The target was a KTSC domain-containing protein from Terrilactibacillus.

Target sequence: MVMNYTTFNRALSELTSFDTIGYDRKTMQLKVLFFDGSTKIFTEVAEKIIYEFLLTDDKENYYQTTLRQFPTL

Starting antibody Fv, numbered sequentially along each chain: VH: QVQLQQSGPELVRPGASVKISCKASGYTFTFYNMNWVKQRPGQGLEWIGWIDPYDGETKYNEKFKGKATLTVDKSSSTAFMQLSSLTSEDSAVYFCATPLSPYKEYWGQGTTVTVSS VL: DIVMTQAAFSNPVTLGTSASISCRSSKSLSAIPGFRFPYWYLQRPGQSPQLLIYRNSNRASGVPDRFSGSGSGTDFALRISRVEAEDVGVYYCGQRSDYPQTFGTGTKLELK

Co-folded model of the target and the binder:
């Protein structure tokens, strides 16, 4: 498994409960790293979802309404 | 205005169980983990675990597995921690806490549990 | 478990001067990108812990700019310029990069 991590700039991360995600295209797994030290791994996440997420203005809302609907490990 | 309001102090006997509550208001309860922290008198802080109110997922410090059980009630926006098989080592102040963002973190006022022999 | 080590007391300081509180981790706190450690808390007498510094050097909301965090690897410090009476309390460092999350034992800030 090789995850590519993205850490958001401070302005974006101050509007979210997390500032780092990792995505593995081959396994379609998304890992979210939260500020409280917790992590979640979502499965069956198509790569297009990652692009939509990176482009959205309200990343916390997108996480809460879209990303967290995917199955977790 | 975010608030975490914990239940009042508890005086309990060894071997009993106690359940303390943490009622959240001023934010969407299911969006953020609820963390629990123990502080013994004159000692530091120990992380007990967190619960995700969205689906009830939990993570425990192995030291507290079997001692603490974390649950939530979504309809009342309340998190609970049950402590079982109480001993004097469980006498402490217990806090709930939720980091909503990297620079905003809210803590309950603490619940004192006293296990008297 | 990652052990966070702090001295129980700071060197006493005079109001209006600076203080420094050290924290050492038992393991390098290099973590997954985006996690910057440690976190720093103040617990004033009779109060809940208050987040001061997140991810090593960033001030939490409402925290005065006289508080600053620094360090890397295993050695970290919290610096307080122009110490005020309201700064009295116990300072904790903590880490959230590995489970279980752990805190230092706390350093009490003393005034001369």

None of these binders was made or tested, and all structures and binding effects are predictions.

## Round 1: light P100

With light P100->V, predicted binding went down. This CDR-L3 proline had no steady contact with the target, and the valine variant could not be placed reliably. Proline restricts the backbone, so it may have helped by holding the loop in shape.

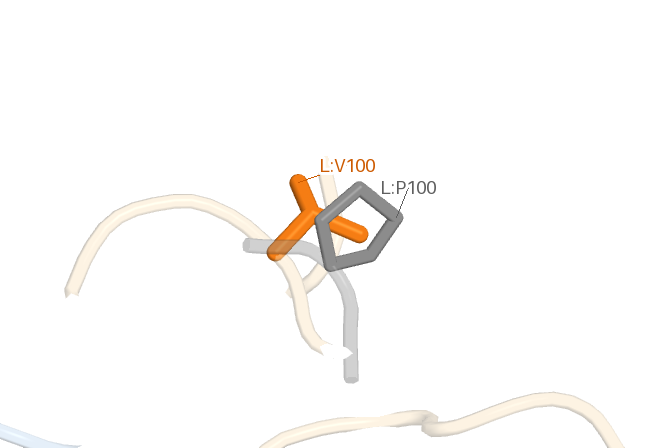
Light P100->V, with the old side chain gray and the new one orange; target residues, blue in close-ups, are too distant to appear here. These views use one predicted model apiece and draw its polar contacts as dashes; the discussion ignores those that don't recur across predictions.

## Round 2: heavy F31

Given heavy F31->D, modelled binding dropped. The CDR-H1 phenylalanine had rested against target Q64, while the aspartate variant gave no trustworthy binding geometry. A small, charged side chain was probably a poor substitute for the broad ring.

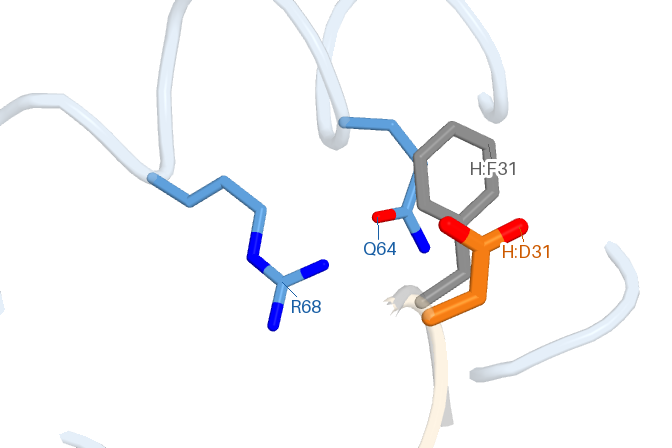
Heavy F31->D beside target Q64 and R68.

## Round 3: heavy W50

Carrying heavy W50->M, the binder formed a predicted interaction that roughly matched that of the running best. Methionine lay against target S38, as the CDR-H2 tryptophan had, suggesting that another large nonpolar group could fill the space. Heavy Y103 also picked up a contact with target R10, but the edit was not kept.

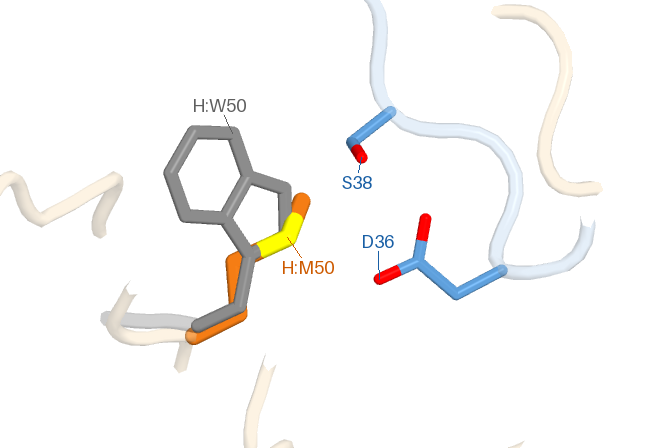
Heavy W50->M with target D36 and S38.

## Round 4: heavy S101

Heavy S101->G improved predicted affinity for the target. The CDR-H3 serine had only grazed target F35, whereas glycine formed a backbone-to-backbone hydrogen bond with target T16. Heavy Y32 also gained a hydrogen bond to that threonine, and heavy Y103 settled against target R10. Glycine's small size and flexibility plausibly let the loop fit closer. This design became the running best.

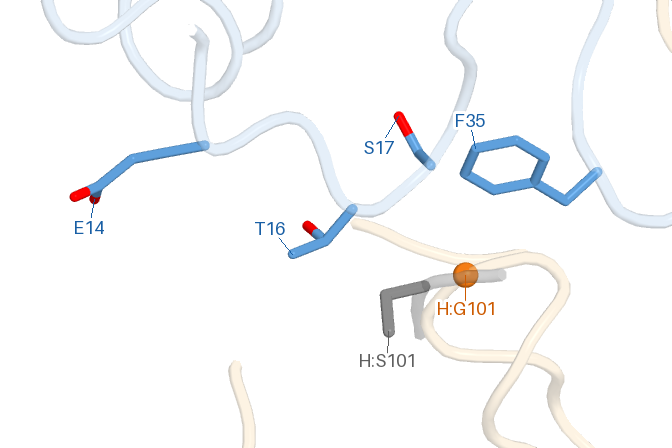
Heavy S101->G among target E14, T16, S17 and F35.

## Round 5: heavy Y54

With heavy Y54->N, computed binding fell. Both side chains touched target R68 from CDR-H2, so the contacts alone did not explain the loss. An aromatic ring offers arginine a broad face to lie against, which a small amide may have failed to replace.

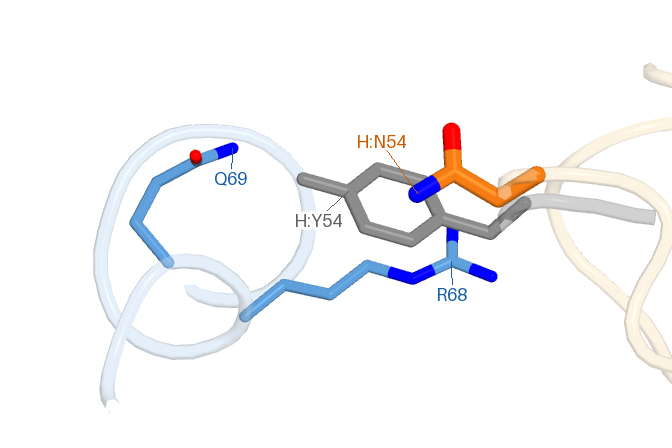
Heavy Y54->N near target R68 and Q69.

## Round 6: light F35

Predicted binding, given light F35->S, declined. The CDR-L1 phenylalanine had pressed against target L33 and G37, but serine only brushed the leucine. Light Y39 gained a hydrogen bond to the backbone of target F35, apparently too little to repay the lost hydrophobic packing.

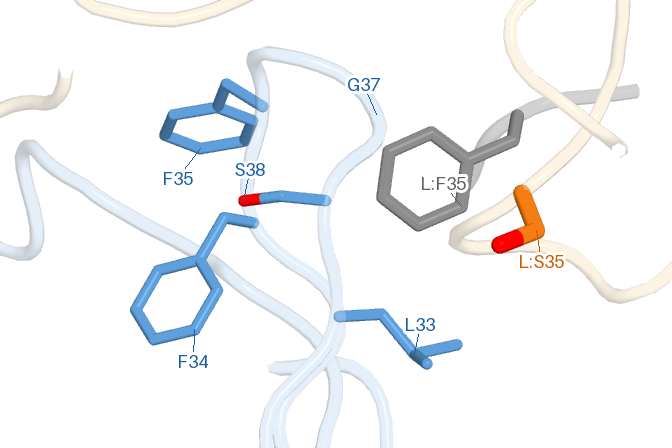
Light F35->S with target L33, F34, F35, G37 and S38.

## Round 7: heavy E57

Carrying heavy E57->R, the binder had a weaker modelled interaction than the running best. The CDR-H2 glutamate's salt bridge with target K40 gave way to a hydrogen bond from arginine to target T72, and light Y39 bonded to the backbone of target F35. Reversing the charge beside a lysine likely cost more than these bonds returned.

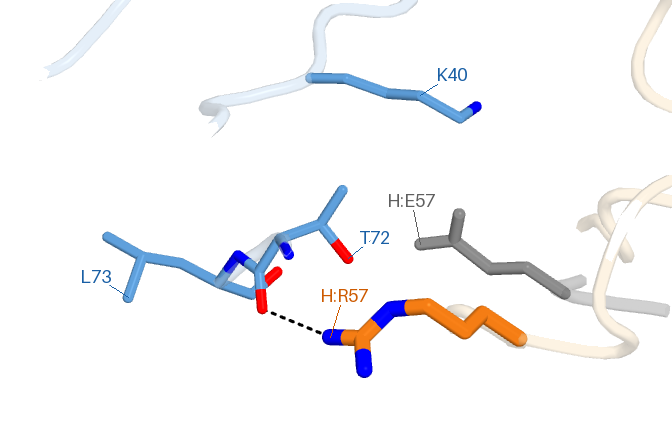
Heavy E57->R near target K40, T72 and L73.

## Round 8: light P33

Light P33->R weakened predicted affinity. The CDR-L1 proline had skimmed target T7 and T20, and arginine found no lasting partner. So little contact was lost that the cause may have been loop shape, since neighbouring light I32 and F35 both met the target.

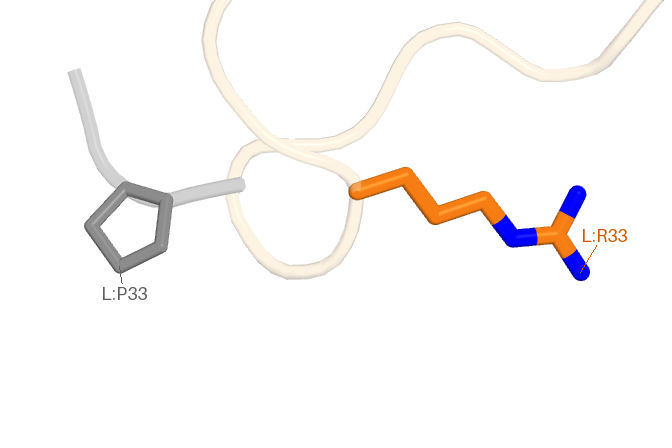
Light P33->R, with the old binder overlaid on the new pose and no target residue near enough to draw.

## Round 9: light Y39

With light Y39->R, expected binding went down. Either residue at this CDR-L1 position made only glancing contact with target F35, but light R55 stopped packing against that ring after the edit. The added positive charge may have disturbed light R55.

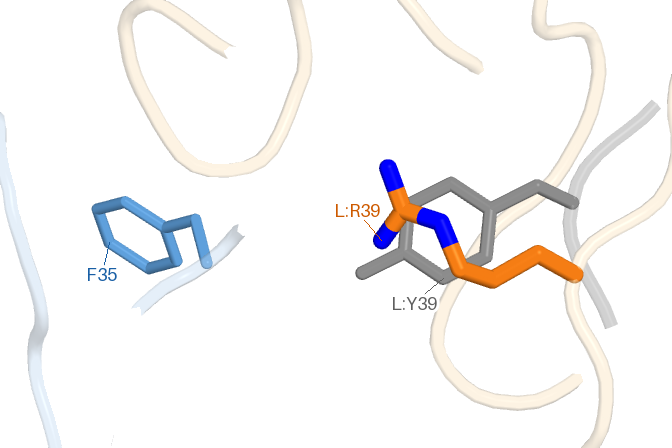
Light Y39->R beside target F35.

## Round 10: heavy P99

Given heavy P99->A, predicted binding rose. Proline and alanine both sat against target D36, leaving no obvious explanation in the contacts. Removing the ring may have let the base of CDR-H3 relax. The edit joined heavy S101->G in the running best.

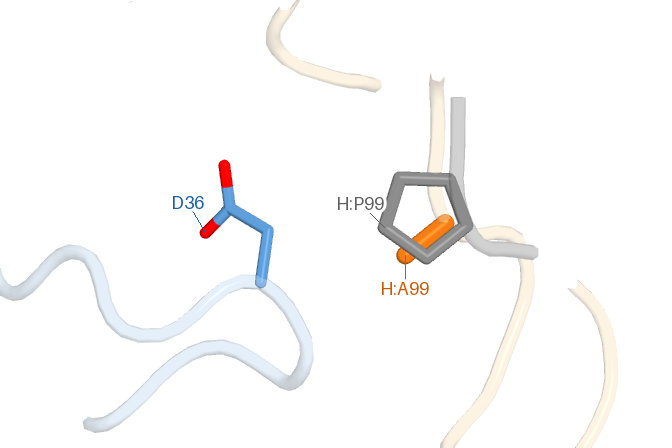
Heavy P99->A next to target D36.

## Round 11: heavy P102

Carrying heavy P102->Y, the binder had a computed interaction about level with that of the running best. Tyrosine kept the CDR-H3 proline's contacts with target R10 and F35 and also reached target D19. However, heavy Y103 shifted from target R10 to target F35, and light R55 lost its contact with that phenylalanine. Gains and losses seemingly cancelled, and proline stayed.

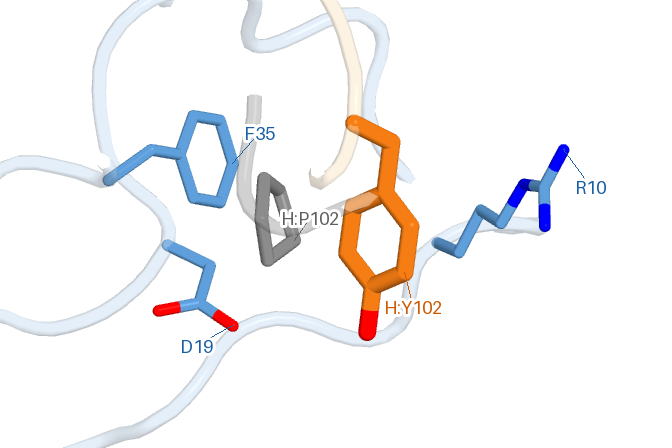
Heavy P102->Y with target R10, D19 and F35, the old binder overlaid on the new pose.

## Round 12: heavy N33

Heavy N33->K reduced modelled affinity. The CDR-H1 asparagine had hydrogen-bonded to target D36 and S38. Lysine kept hold of the serine alone, despite having a charge that could pair with the aspartate. A new salt bridge from heavy D55 to target K40 and a contact between light Y99 and target S38 did not compensate, suggesting that the long, charged side chain fitted poorly.

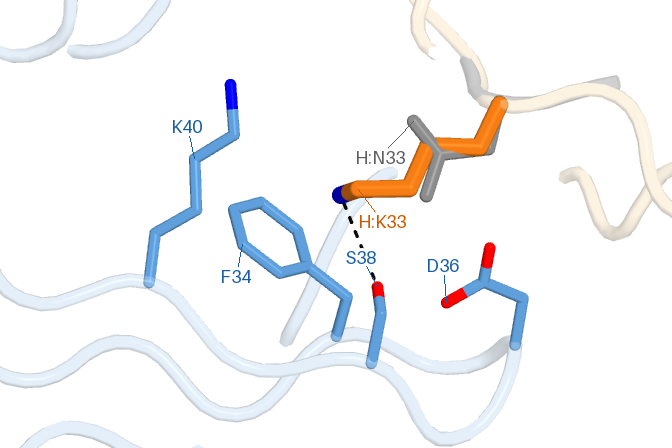
Heavy N33->K among target F34, D36, S38 and K40.

## Round 13: light Y54

With light Y54->T, predicted binding more or less stayed put. This framework tyrosine had hydrogen-bonded to target R10, while threonine made no persistent contact. Heavy N33 lost its bond to target D36, and heavy D52 gained packing against target K40. The lost bonds were perhaps minor or offset, and the edit was not carried forward.

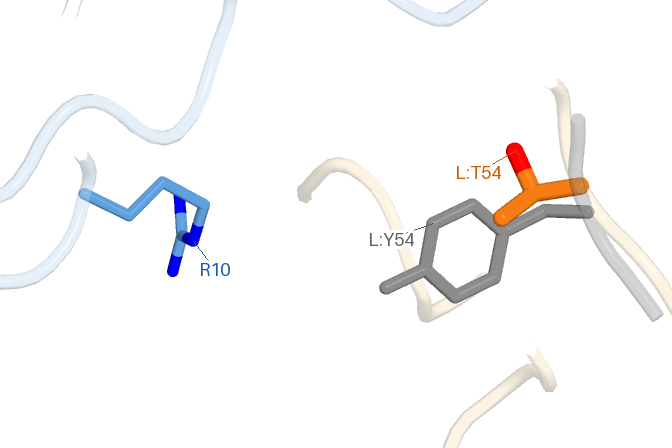
Light Y54->T near target R10.

## Round 14: heavy L100

Computed binding, given heavy L100->H, increased. Leucine and histidine each made only faint contact with target T16 from CDR-H3, so the contacts did not account for the gain. A more polar side chain may simply have suited this spot. The edit was added to the running best.

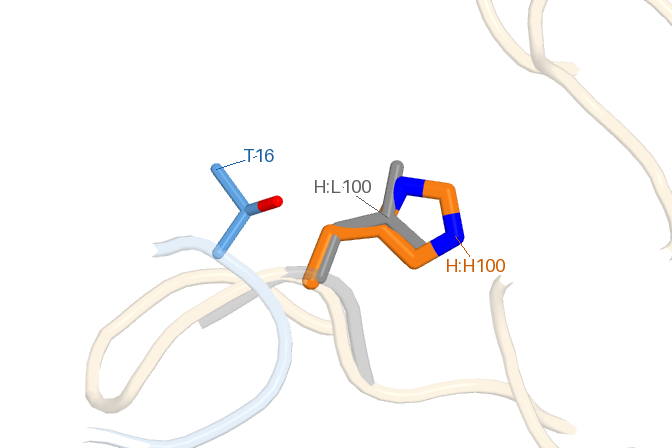
Heavy L100->H beside target T16.

## Round 15: heavy F31

Carrying heavy F31->Y, the binder was predicted to hold the target about as well as the running best. Tyrosine preserved both the packing against target Q64 and the backbone hydrogen bond to it. The extra hydroxyl appeared to add nothing, and phenylalanine remained.

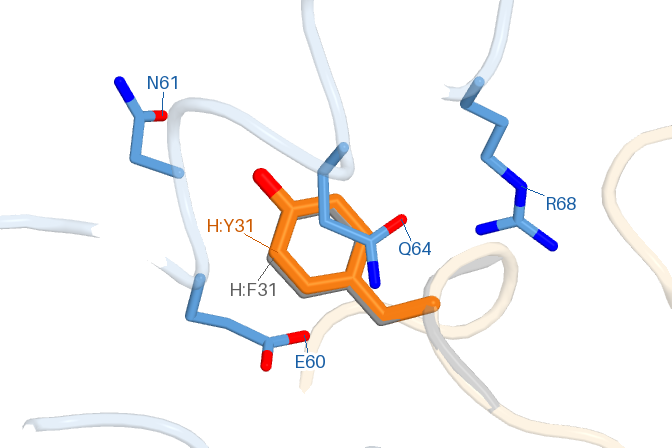
Heavy F31->Y with target E60, N61, Q64 and R68.

## Round 16: heavy F31

Heavy F31->I lowered predicted affinity. Isoleucine still touched target Q64 but lost the backbone hydrogen bond to it. Bonds from heavy T30 to target R68 and from heavy N33 to target D36 also disappeared, while new ones linked heavy Y54 to target Q69 and light Y99 to the backbone of target T39. Taken with the aspartate and tyrosine results, this suggested that an aromatic ring helped seat CDR-H1 in a way that hydrophobicity alone could not.

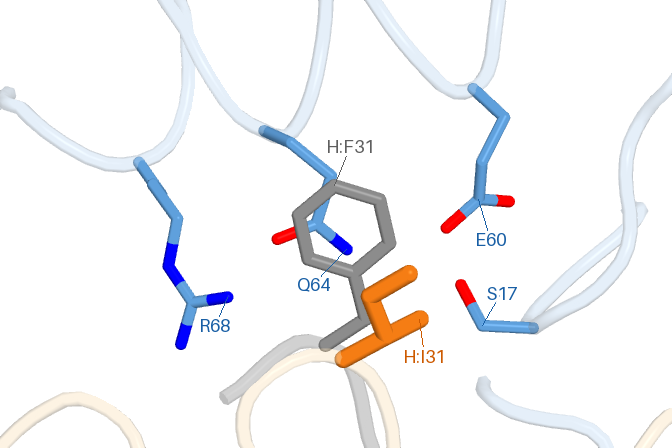
Heavy F31->I with target S17, E60, Q64 and R68.

## The final design

The best design combined heavy P99->A/L100->H/S101->G, all in CDR-H3. It was predicted to bind far better than the starting Fv, with moderate confidence in the modelled interface.

Final sequence: VH: QVQLQQSGPELVRPGASVKISCKASGYTFTFYNMNWVKQRPGQGLEWIGWIDPYDGETKYNEKFKGKATLTVDKSSSTAFMQLSSLTSEDSAVYFCATAHGPYKEYWGQGTTVTVSS VL: DIVMTQAAFSNPVTLGTSASISCRSSKSLSAIPGFRFPYWYLQRPGQSPQLLIYRNSNRASGVPDRFSGSGSGTDFALRISRVEAEDVGVYYCGQRSDYPQTFGTGTKLELK

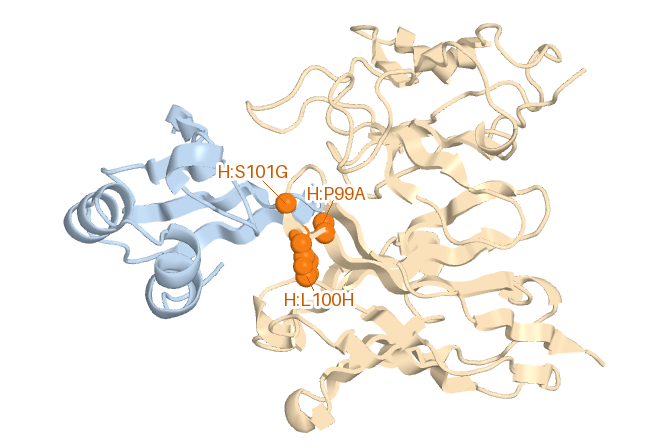
The final complex, with the target pale blue, the binder pale orange and heavy P99->A/L100->H/S101->G as orange spheres.

## What this target wants

The predictions favored a binder that surrounded target D36 and S38 with hydrogen-bonding groups, supplied by the amides of heavy N33, heavy N35 and light Q101. Light R96 bonded to the backbone of target F35, and hydrophobic light I32 and F35 covered target L33. Charges were complementary: acidic heavy D52 and E57 met target K40, heavy D52 also met target R68, and basic light R55 paired with target D19.

They also favored aromatic rings at heavy 31, against target Q64, and heavy 54, against target R68, while heavy 50 accepted tryptophan or methionine. In CDR-H3, the preferred residues were alanine at heavy 99, histidine at heavy 100 and glycine at heavy 101, whose backbone reached target T16.

On these predictions, the changes to avoid were removing the rings at heavy 31, heavy 54 or light 35, replacing the prolines at light 33 or 100, and placing long, positively charged side chains at heavy 33, heavy 57 or light 39.